# Substitutions in an antibody Fv modelled against a Ralstonia sorbitol dehydrogenase family protein

A tryptophan on a helix, with leucines and charged residues nearby, marked the site on the target, a sorbitol dehydrogenase family protein from Ralstonia. All structures and binding outcomes came from computational predictions of the interface, not from measurement.

Target: MPGLWPPSHGASALDDFMLVSQTISGAPLDRHAGLSCFSHLHRSDDRFIEHIQTLAWLVRRHPGVDAARLVRLLDADNARDLRAALVRVVDAWGALRDPEAASADVRALMACASDTGRTGR

Starting Fv: VH: QVQLQQSGPRLVRPSQTLSLTCAISGDSSTSEYIYLSWIRQSPSRGLEWLGRTDQNDPWNNDYAVSVKSRITVNPDTSRNQFTLQLNSVTPEDTALYYCARGESFVIPGKFDYWGQGTLVTVSS VL: QSALTQPASVSGSPGQSITISCTGTSSDGVLMDLVTWYQQHPDKAPKVLLYYVNRRASGVSSRFSGSKSGNTASLTISGLQAEDQADYHCSSDASEYDGVFGGGTKLTVL

Predicted complex (target, then binder):
Amino acid sequence: MPGLWPPSHGASALDDFMLVSQTISGAPLDRHAGLSCFSHLHRSDDRFIEHIQTLAWLVRRHPGVDAARLVRLLDADNARDLRAALVRVVDAWGALRDPEAASADVRALMACASDTGRTGR
Amino acid sequence: QVQLQQSGPRLVRPSQTLSLTCAISGDSSTSEYIYLSWIRQSPSRGLEWLGRTDQNDPWNNDYAVSVKSRITVNPDTSRNQFTLQLNSVTPEDTALYYCARGESFVIPGKFDYWGQGTLVTVSS
Amino acid sequence: QSALTQPASVSGSPGQSITISCTGTSSDGVLMDLVTWYQQHPDKAPKVLLYYVNRRASGVSSRFSGSKSGNTASLTISGLQAEDQADYHCSSDASEYDGVFGGGTKLTVL
């Protein structure tokens, strides 16, 4: 049985979002700011809850995975919808803190993940 | 080419332990993640995943709730194989048993390679 | 009893398109993003056709395509051919780390 506590069936989608967000950021994030980001993403995409649930499930199975590794492994499996969901998470947090810095972070993530040498993926 | 070859008995009596072995051969995969699973198939229940071991973390096995109290999946990397043990079998455990290997980080249930299948009958 | 529900059988004529559904329930925590489809001919092991709902495995014909709407994934086979006659299975993982298969669908090519 994985873990001593049962996984949250129908777990708070905010908890899933915060887990994914902190994994991408590599640092603890403010939950109140997270609620704002989450609410925005949920309103803009009916499928966001499903995607974030899947991403959180992946992160829980692989403790210590960082953003670069997660993106590389999603791309290797052609998980384009999940990959796009990660980009939207990065955009939402960046827009909240500093639009110019967020754009730089998003470009860096996209350039790394898109890797111009991977034209057959 | 990765190939999976199964061996083990085809007839097991009720209350005994069903033991099957899956040997892995062929070219090595470059995949970062390898999952080794057992799946069974019967007319009444279709395909049924039983359990898996994560080759990168053999202490982190997952087992289906329906068999969790009776099943063990054991890797044997020195012989490049893995085994299924299913204890206290009943006629309900009669099925075609497959071993499978998955190479997807994101989908541990994506079974890229399958063994040939072993039909096991549990009967007196 | 499966957390993924498929029709028991479907049929179609050569050259036509058919669709096989695979429906999960949110109460079982099935991750529909991870839906994988298998083709199984008689006396053979299953073979991966699609994963991540709509990605074709290597060597799989573009006649096979996938989609998802809500909690239902669909496998579509266009240009139906005699060799497409087989059993088709969907699978995924549950949020509680259980692998799950649909009940399977027998495709008959008329």
């Amino acid at each position: 049985m994985p873990g001593l506590w049962p996984p949250s069936h129908g777990a708070s989608a905010l908890d899933d979002f915060m887990l994914v967000s902190q994994t991408i950021s590599g640092a603890p994030l403010d939950r109140h700011a997270g609620l704002s980001c989450f609410s925005h993403l949920h309103r803009s995409d009916d499928r966001f809850i499903e995607h974030i649930q899947t991403l959180a499930w992946l992160v829980r199975r692989h403790p210590g995975v960082d953003a670069a590794r997660l993106v590389r492994l999603l791309d290797a499996d052609n998980a384009r919808d999940l990959r796009a969901a990660l980009v939207r998470v990065v955009d939402a947090w960046g827009a909240l803190r500093d639009p110019e810095a967020a754009s730089a972070d998003v470009r860096a993530l996209m350039a790394c993940a898109s890797d111009t040498g991977r034209t057959g993926r | 080419q990765v190939q999976l070859q199964q061996s083990g008995p085809r007839l097991v009596r009720p209350s005994q332990t069903l033991s099957l072995t899956c040997a892995i051969s062929g070219d090595s995969s470059t995949s970062e993640y390898i999952y080794l699973s057992w799946i069974r198939q019967s007319p009444s229940r279709g395909l049924e995943w039983l359990g898996r071991t994560d080759q990168n973390d053999p202490w982190n096995n997952d087992y289906a709730v329906s068999v969790k109290s009776r099943i063990t999946v054991n890797p044997d990397t020195s012989r490049n194989q893995f085994t299924l043990q299913l204890n206290s079998v009943t006629p309900e455990d009669t099925a075609l048993y497959y071993c499978a290997r998955g190479e997807s980080f994101v989908i541990p249930g994506k079974f890229d390679y399958w063994g040939q299948g072993t039909l096991v009958t549990v009967s007196s | 009893q499966s957390a993924l529900t498929q029709p028991a059988s479907v049929s179609g004529s050569p050259g036509q398109s058919i669709t096989i559904s695979c429906t999960g329930t949110s109460s079982d925590g099935v991750l529909m993003d991870l839906v994988t489809w298998y083709q199984q001919h008689p006396d053979k092991a299953p073979k991966v056709l699609l994963y991540y709902v709509n990605r074709r495995a290597s060597g799989v014909s573009s006649r096979f395509s996938g989609s998802k709407s809500g909690n239902t994934a669909s496998l579509t086979i266009s240009g139906l051919q005699a060799e497409d006659q087989a059993d088709y299975h969907c699978s995924s993982d549950a949020s509680e780390y259980d692998g799950v298969f649909g009940g399977g669908t027998k495709l008959t090519v008329l």

Antibody residues are labelled HC (heavy chain) or LC (light chain) and numbered sequentially along each chain; unlabelled residues belong to the target. Each mutant was built on, and compared with, the best design so far.

## HC Tyr35 to Leu, HC Ser104 to Phe, LC Gly29 to Asp

These substitutions were expected to weaken binding greatly. HC Ser104 had hydrogen-bonded to Asp77, which a phenylalanine side chain cannot do, and HC Tyr35 had grazed Arg61 and His62. The mutant could not be placed reliably, leaving the cause uncertain.

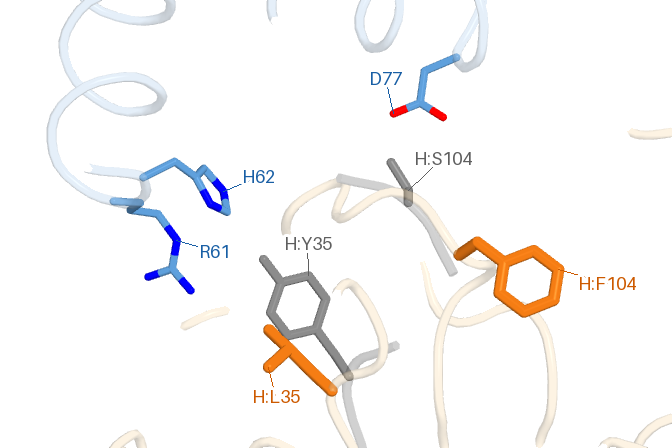
HC Tyr35 to Leu and HC Ser104 to Phe, overlaid on the earlier pose near Arg61, His62 and Asp77 (old side chains gray, new orange, target blue). The close-ups each come from a single predicted structure, whose polar contacts are dashed; the discussion ignores those that don't recur across predictions.

## HC Tyr33 to His, LC Ser26 to Asp, LC Ala94 to Trp

For predicted binding, this combination was detrimental. HC His33 kept tyrosine's hydrogen bond to Arg69 but lost its packing against His62, Arg69 and Leu73, suggesting that the smaller, more polar ring covered this patch poorly. LC Trp94 gained a backbone hydrogen bond with Trp57, while polar contacts elsewhere disappeared.

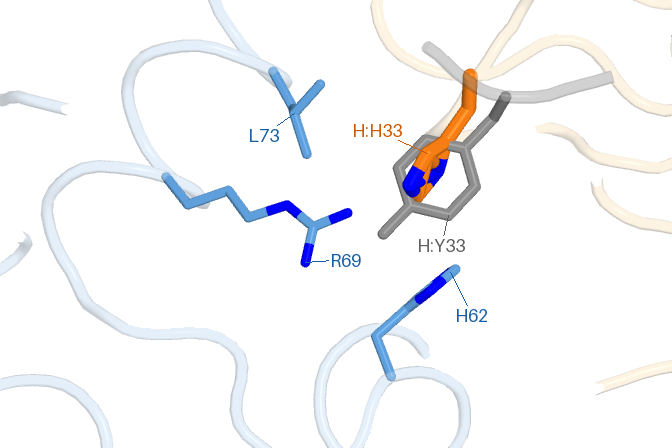
HC Tyr33 to His, with His62, Arg69 and Leu73.

## HC Phe105 to Pro, HC Val106 to Tyr, LC Tyr51 to Asp

Predicted affinity declined steeply, and no dependable pose emerged. In CDR-H3, HC Phe105 had rested against His62, Leu70 and Leu73, and HC Val106 against Leu58, both making backbone hydrogen bonds with Asp77. Proline's missing amide hydrogen and tyrosine's bulk may have disrupted this arrangement.

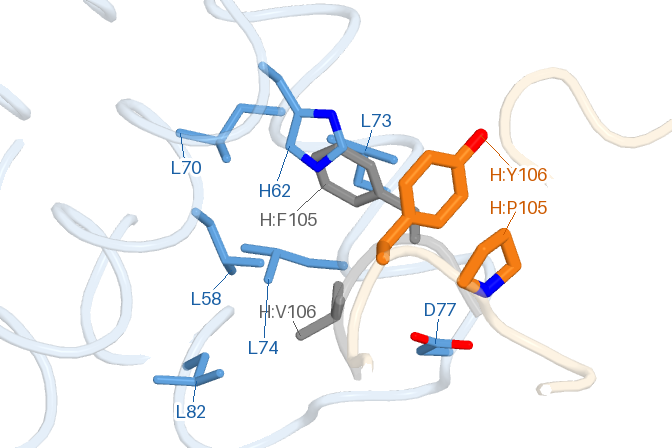
HC Phe105 to Pro and HC Val106 to Tyr, with Leu58, His62, Leu70, Leu73 and Asp77.

## HC Tyr33 to Thr

Next to the best design so far, this mutant was predicted to bind worse. Threonine only brushed His62, giving up Arg69 and Leu73, and HC Phe105 lost contact with Leu70. The short side chain probably could not span the patch.

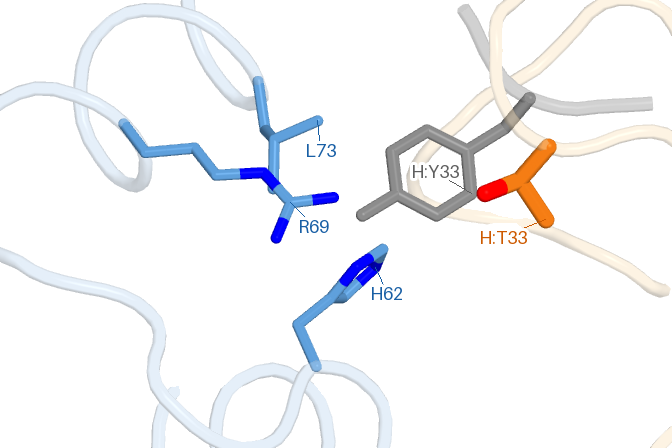
HC Tyr33 to Thr, with His62, Arg69 and Leu73.

## LC Asp28 to His

This substitution was expected to leave binding about as it was, and was not kept. Neither side chain at this CDR-L1 position engaged the target consistently, although hydrogen bonds to Thr54 and Asp77 lapsed elsewhere in the LC.

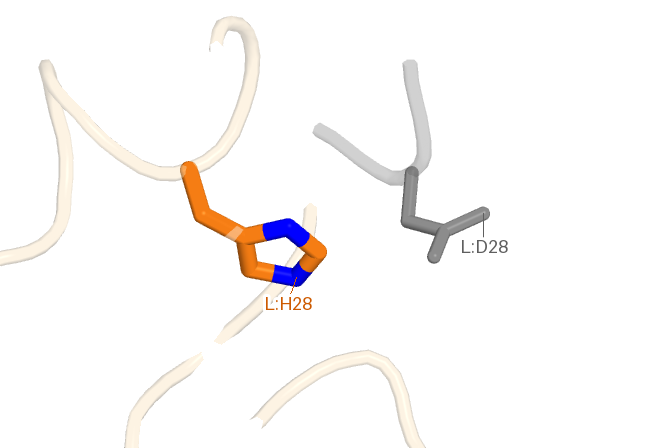
LC Asp28 to His, with the old binder overlaid on the new pose.

## HC Ile107 to Arg, LC Gly29 to Ala, LC Leu31 to Ile

As far as modelled binding went, this set was highly detrimental. LC Leu31 had lain against Gln53 and Trp57, and HC Ile107 had skimmed Asp77. Added charge or altered branching may have interfered, but no trustworthy pose was available to show how.

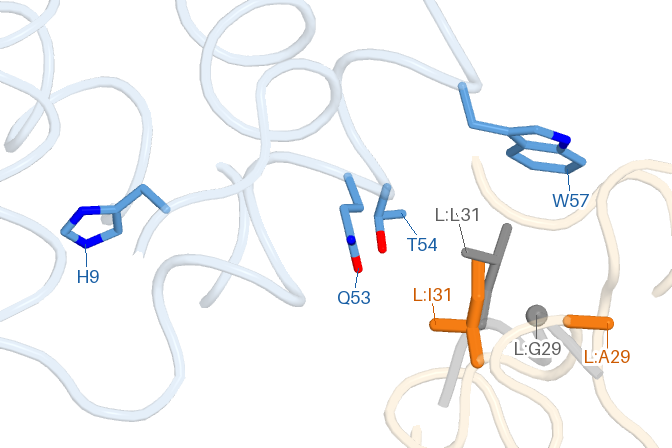
LC Leu31 to Ile and LC Gly29 to Ala, with Gln53, Thr54 and Trp57.

## HC Val106 to Ile, LC Asp33 to Asn, LC Glu96 to Asp

Computed affinity declined, so the starting Fv remained the best design so far. HC Ile106 reached Leu74 but lost valine's backbone hydrogen bond with Asp77. LC Asn33 replaced a like-charge approach to Glu50 with a hydrogen bond to its backbone, but surrendered the Arg47 salt bridge. Either loss could have contributed.

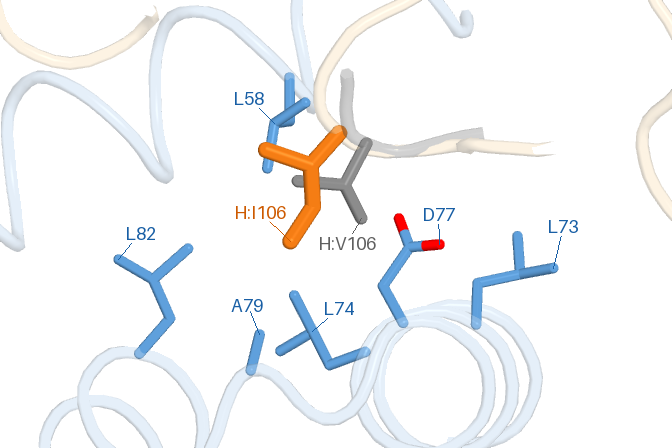
HC Val106 to Ile, with Leu58, Leu74 and Asp77.

## HC Asn60 to Asp

This mutant was predicted to bind better than the best design so far and was carried forward. Neither residue at this CDR-H2 position made lasting target contact. Elsewhere, LC Asp33 gained a hydrogen bond to His51, while salt bridges to Arg61 and Arg69 disappeared. The contacts did not explain the gain.

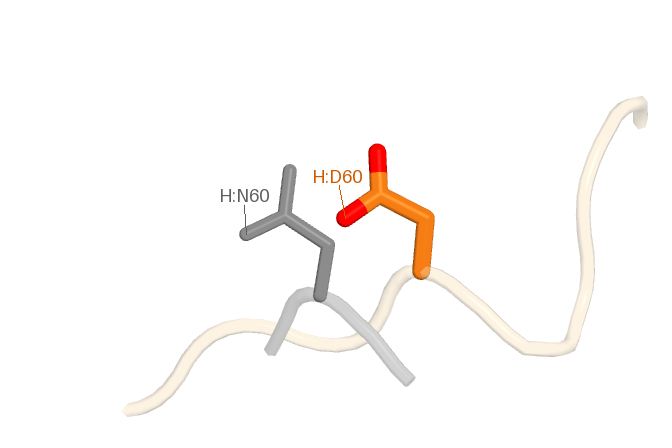
HC Asn60 to Asp, with no target residue close enough to draw.

## HC Tyr33 to Phe, LC Asp33 to Asn, LC Asp93 to Ser

These substitutions were expected to improve binding and were retained. HC Phe33 lost the hydrogen bond to Arg69 but covered His62 and Leu73, and HC Glu32 regained its Arg69 salt bridge. LC Asn33 still bonded to Thr54, giving up Arg47 and His51 but removing negative charge beside Glu50. LC Ser93 stayed against Trp57. Relieved repulsion may have helped, although the same asparagine had appeared in a less favorable mutant.

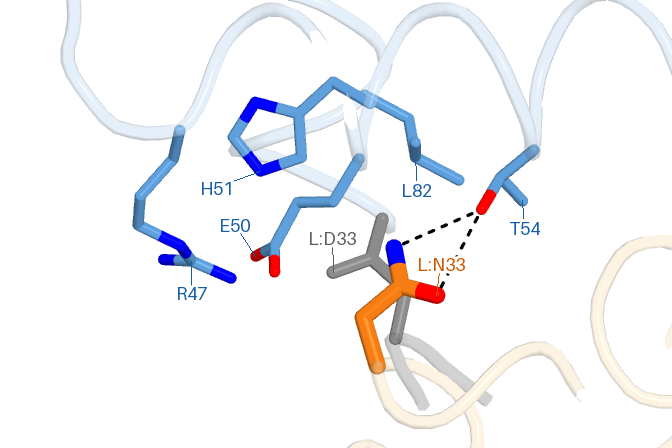
LC Asp33 to Asn, with Arg47, Glu50, His51 and Thr54.

## HC Ser104 to Arg, HC Phe105 to Leu, HC Pro108 to Lys

For predicted binding, these changes were strongly detrimental. The pose shifted, and HC Leu105 kept Leu73 but lost phenylalanine's contacts with Leu58, His62 and Leu70. HC Lys108 put positive charge beside Arg61, where proline had packed against Trp57 and Arg61. HC Arg104 still engaged Asp77, so lost packing and repulsion seemed likelier causes.

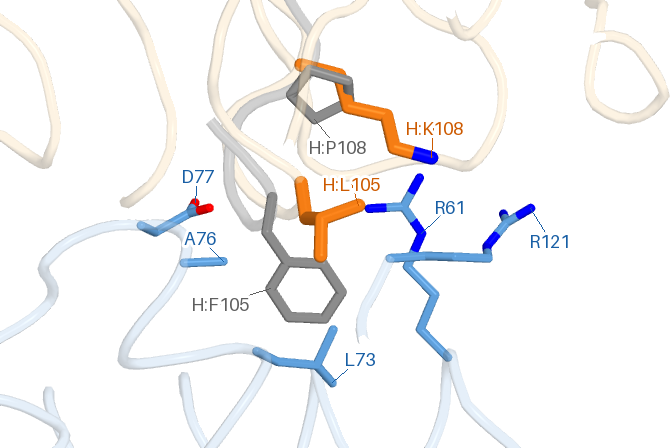
HC Phe105 to Leu and HC Pro108 to Lys near Arg61, Leu73 and Asp77, with the old binder overlaid on the new pose.

## HC Phe33 to Arg, HC Tyr35 to Phe, LC Leu31 to Arg

Predicted affinity fell below that of the best design so far. HC Arg33 hydrogen-bonded to His62 but approached the similarly charged Arg69. HC Phe35 traded a hydrogen bond to Arg61 for packing against His62, and LC Arg31 scarcely reached Trp57. Both arginines appeared ill suited to surfaces previously met by nonpolar residues.

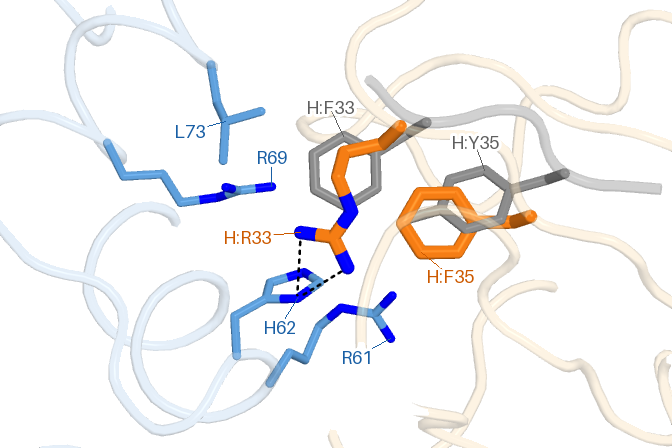
HC Phe33 to Arg and HC Tyr35 to Phe, with Arg61, His62, Arg69 and Leu73.

## HC Phe33 to Tyr, LC Leu34 to Pro, LC Ala94 to Ser

Beside the best design so far, this mutant was modelled to bind far worse. LC Pro34 lost leucine's contacts with Thr54 and Trp57, HC Tyr33 no longer covered Leu73, and the pose moved. LC Ser94 added a backbone hydrogen bond with Trp57. Proline may have distorted CDR-L1, though its effect was not isolated.

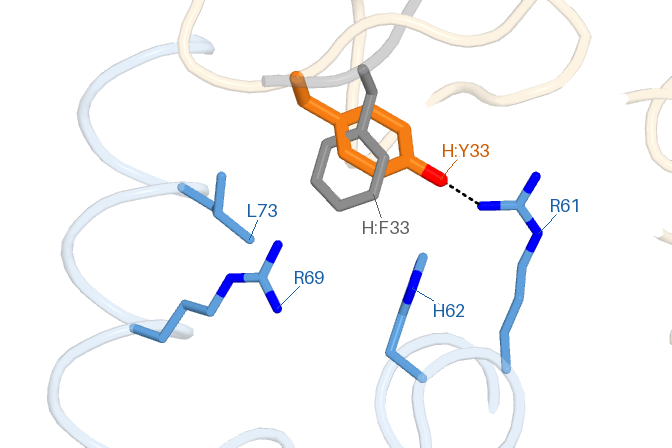
HC Phe33 to Tyr, with Arg61, His62, Arg69 and Leu73.

## LC Leu31 to Phe, LC Tyr52 to Phe, LC Arg55 to Gln

This combination was expected to improve binding and was adopted. LC Phe31 covered Thr54 as well as Trp57, and LC Phe52 lay against Asp77 as well as Ala79. LC Gln55 preserved the hydrogen bond to the Asn78 backbone without placing positive charge beside Arg80. Broader packing and reduced repulsion plausibly acted together.

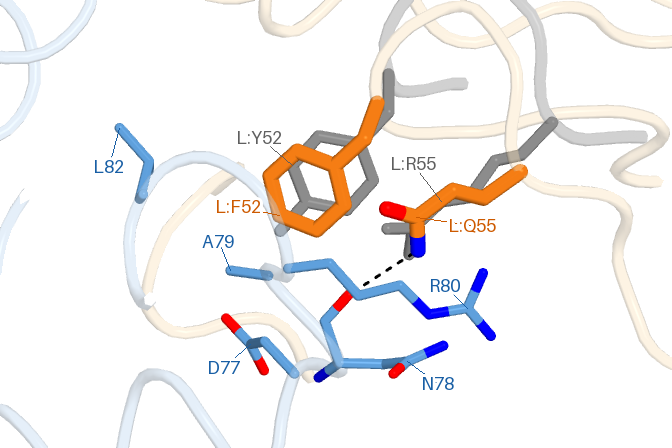
LC Arg55 to Gln and LC Tyr52 to Phe, with Asp77, Asn78, Ala79 and Arg80.

## HC Phe33 to Tyr, LC Phe52 to Tyr, LC Ser95 to Asp

As far as computed binding went, this set was detrimental. HC Tyr33 added hydrogen bonds to His62 and Arg69, LC Tyr52 exchanged packing for a hydrogen bond at Asp77, and LC Asp95 stayed at the fringe of Trp57. The contacts offered no clear explanation, though burying hydroxyl groups may have cost more than the bonds repaid.

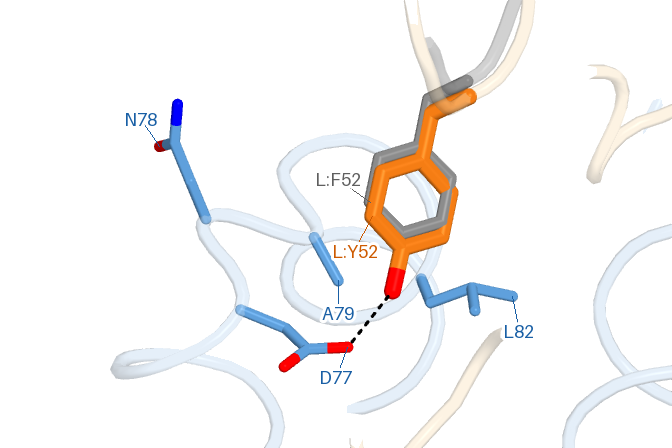
LC Phe52 to Tyr, with Asp77, Asn78, Ala79 and Leu82.

## The final design and what the predictions favored

The overall best design combined HC Tyr33 to Phe and Asn60 to Asp with LC Leu31 to Phe, Asp33 to Asn, Tyr52 to Phe, Arg55 to Gln and Asp93 to Ser. It was predicted to bind far better than the starting Fv, through a confidently modelled interface.

Final Fv: VH: QVQLQQSGPRLVRPSQTLSLTCAISGDSSTSEFIYLSWIRQSPSRGLEWLGRTDQNDPWDNDYAVSVKSRITVNPDTSRNQFTLQLNSVTPEDTALYYCARGESFVIPGKFDYWGQGTLVTVSS VL: QSALTQPASVSGSPGQSITISCTGTSSDGVFMNLVTWYQQHPDKAPKVLLYFVNQRASGVSSRFSGSKSGNTASLTISGLQAEDQADYHCSSSASEYDGVFGGGTKLTVL

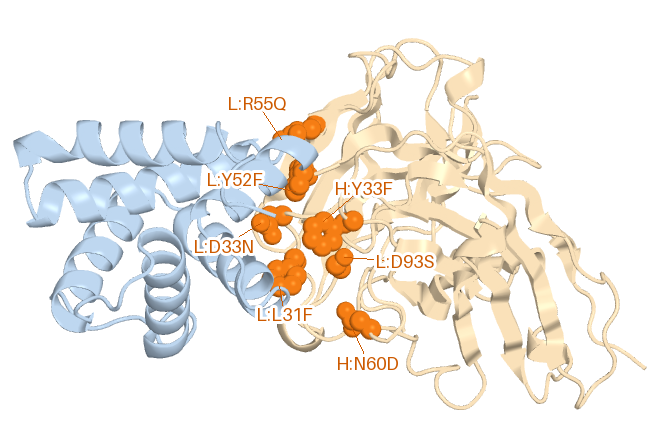
The final complex, with the target pale blue, the Fv pale orange and substituted side chains as orange spheres.

The predictions favored a nonpolar center, with HC Phe105 and HC Val106 against the target's leucines, their backbones and HC Ser104 bonding to Asp77, and HC Pro108 against Trp57 and Arg61. Around it, they favored phenylalanine at HC 33, LC 31 and LC 52, leucine at LC 34, and neutral amides at LC 33 and LC 55, near Glu50 and Arg80 respectively. Salt bridges joined HC Glu32 to Arg69 and Arg72, LC Lys68 to Glu50, and LC Asp98 to Arg61.

The predictions disfavored small residues at HC 33, positive charge facing the target's arginines, new prolines in the contact loops, and remodelling of the CDR-H3 tip. Most of these preferences were inferred from grouped substitutions, so individual contributions remained uncertain.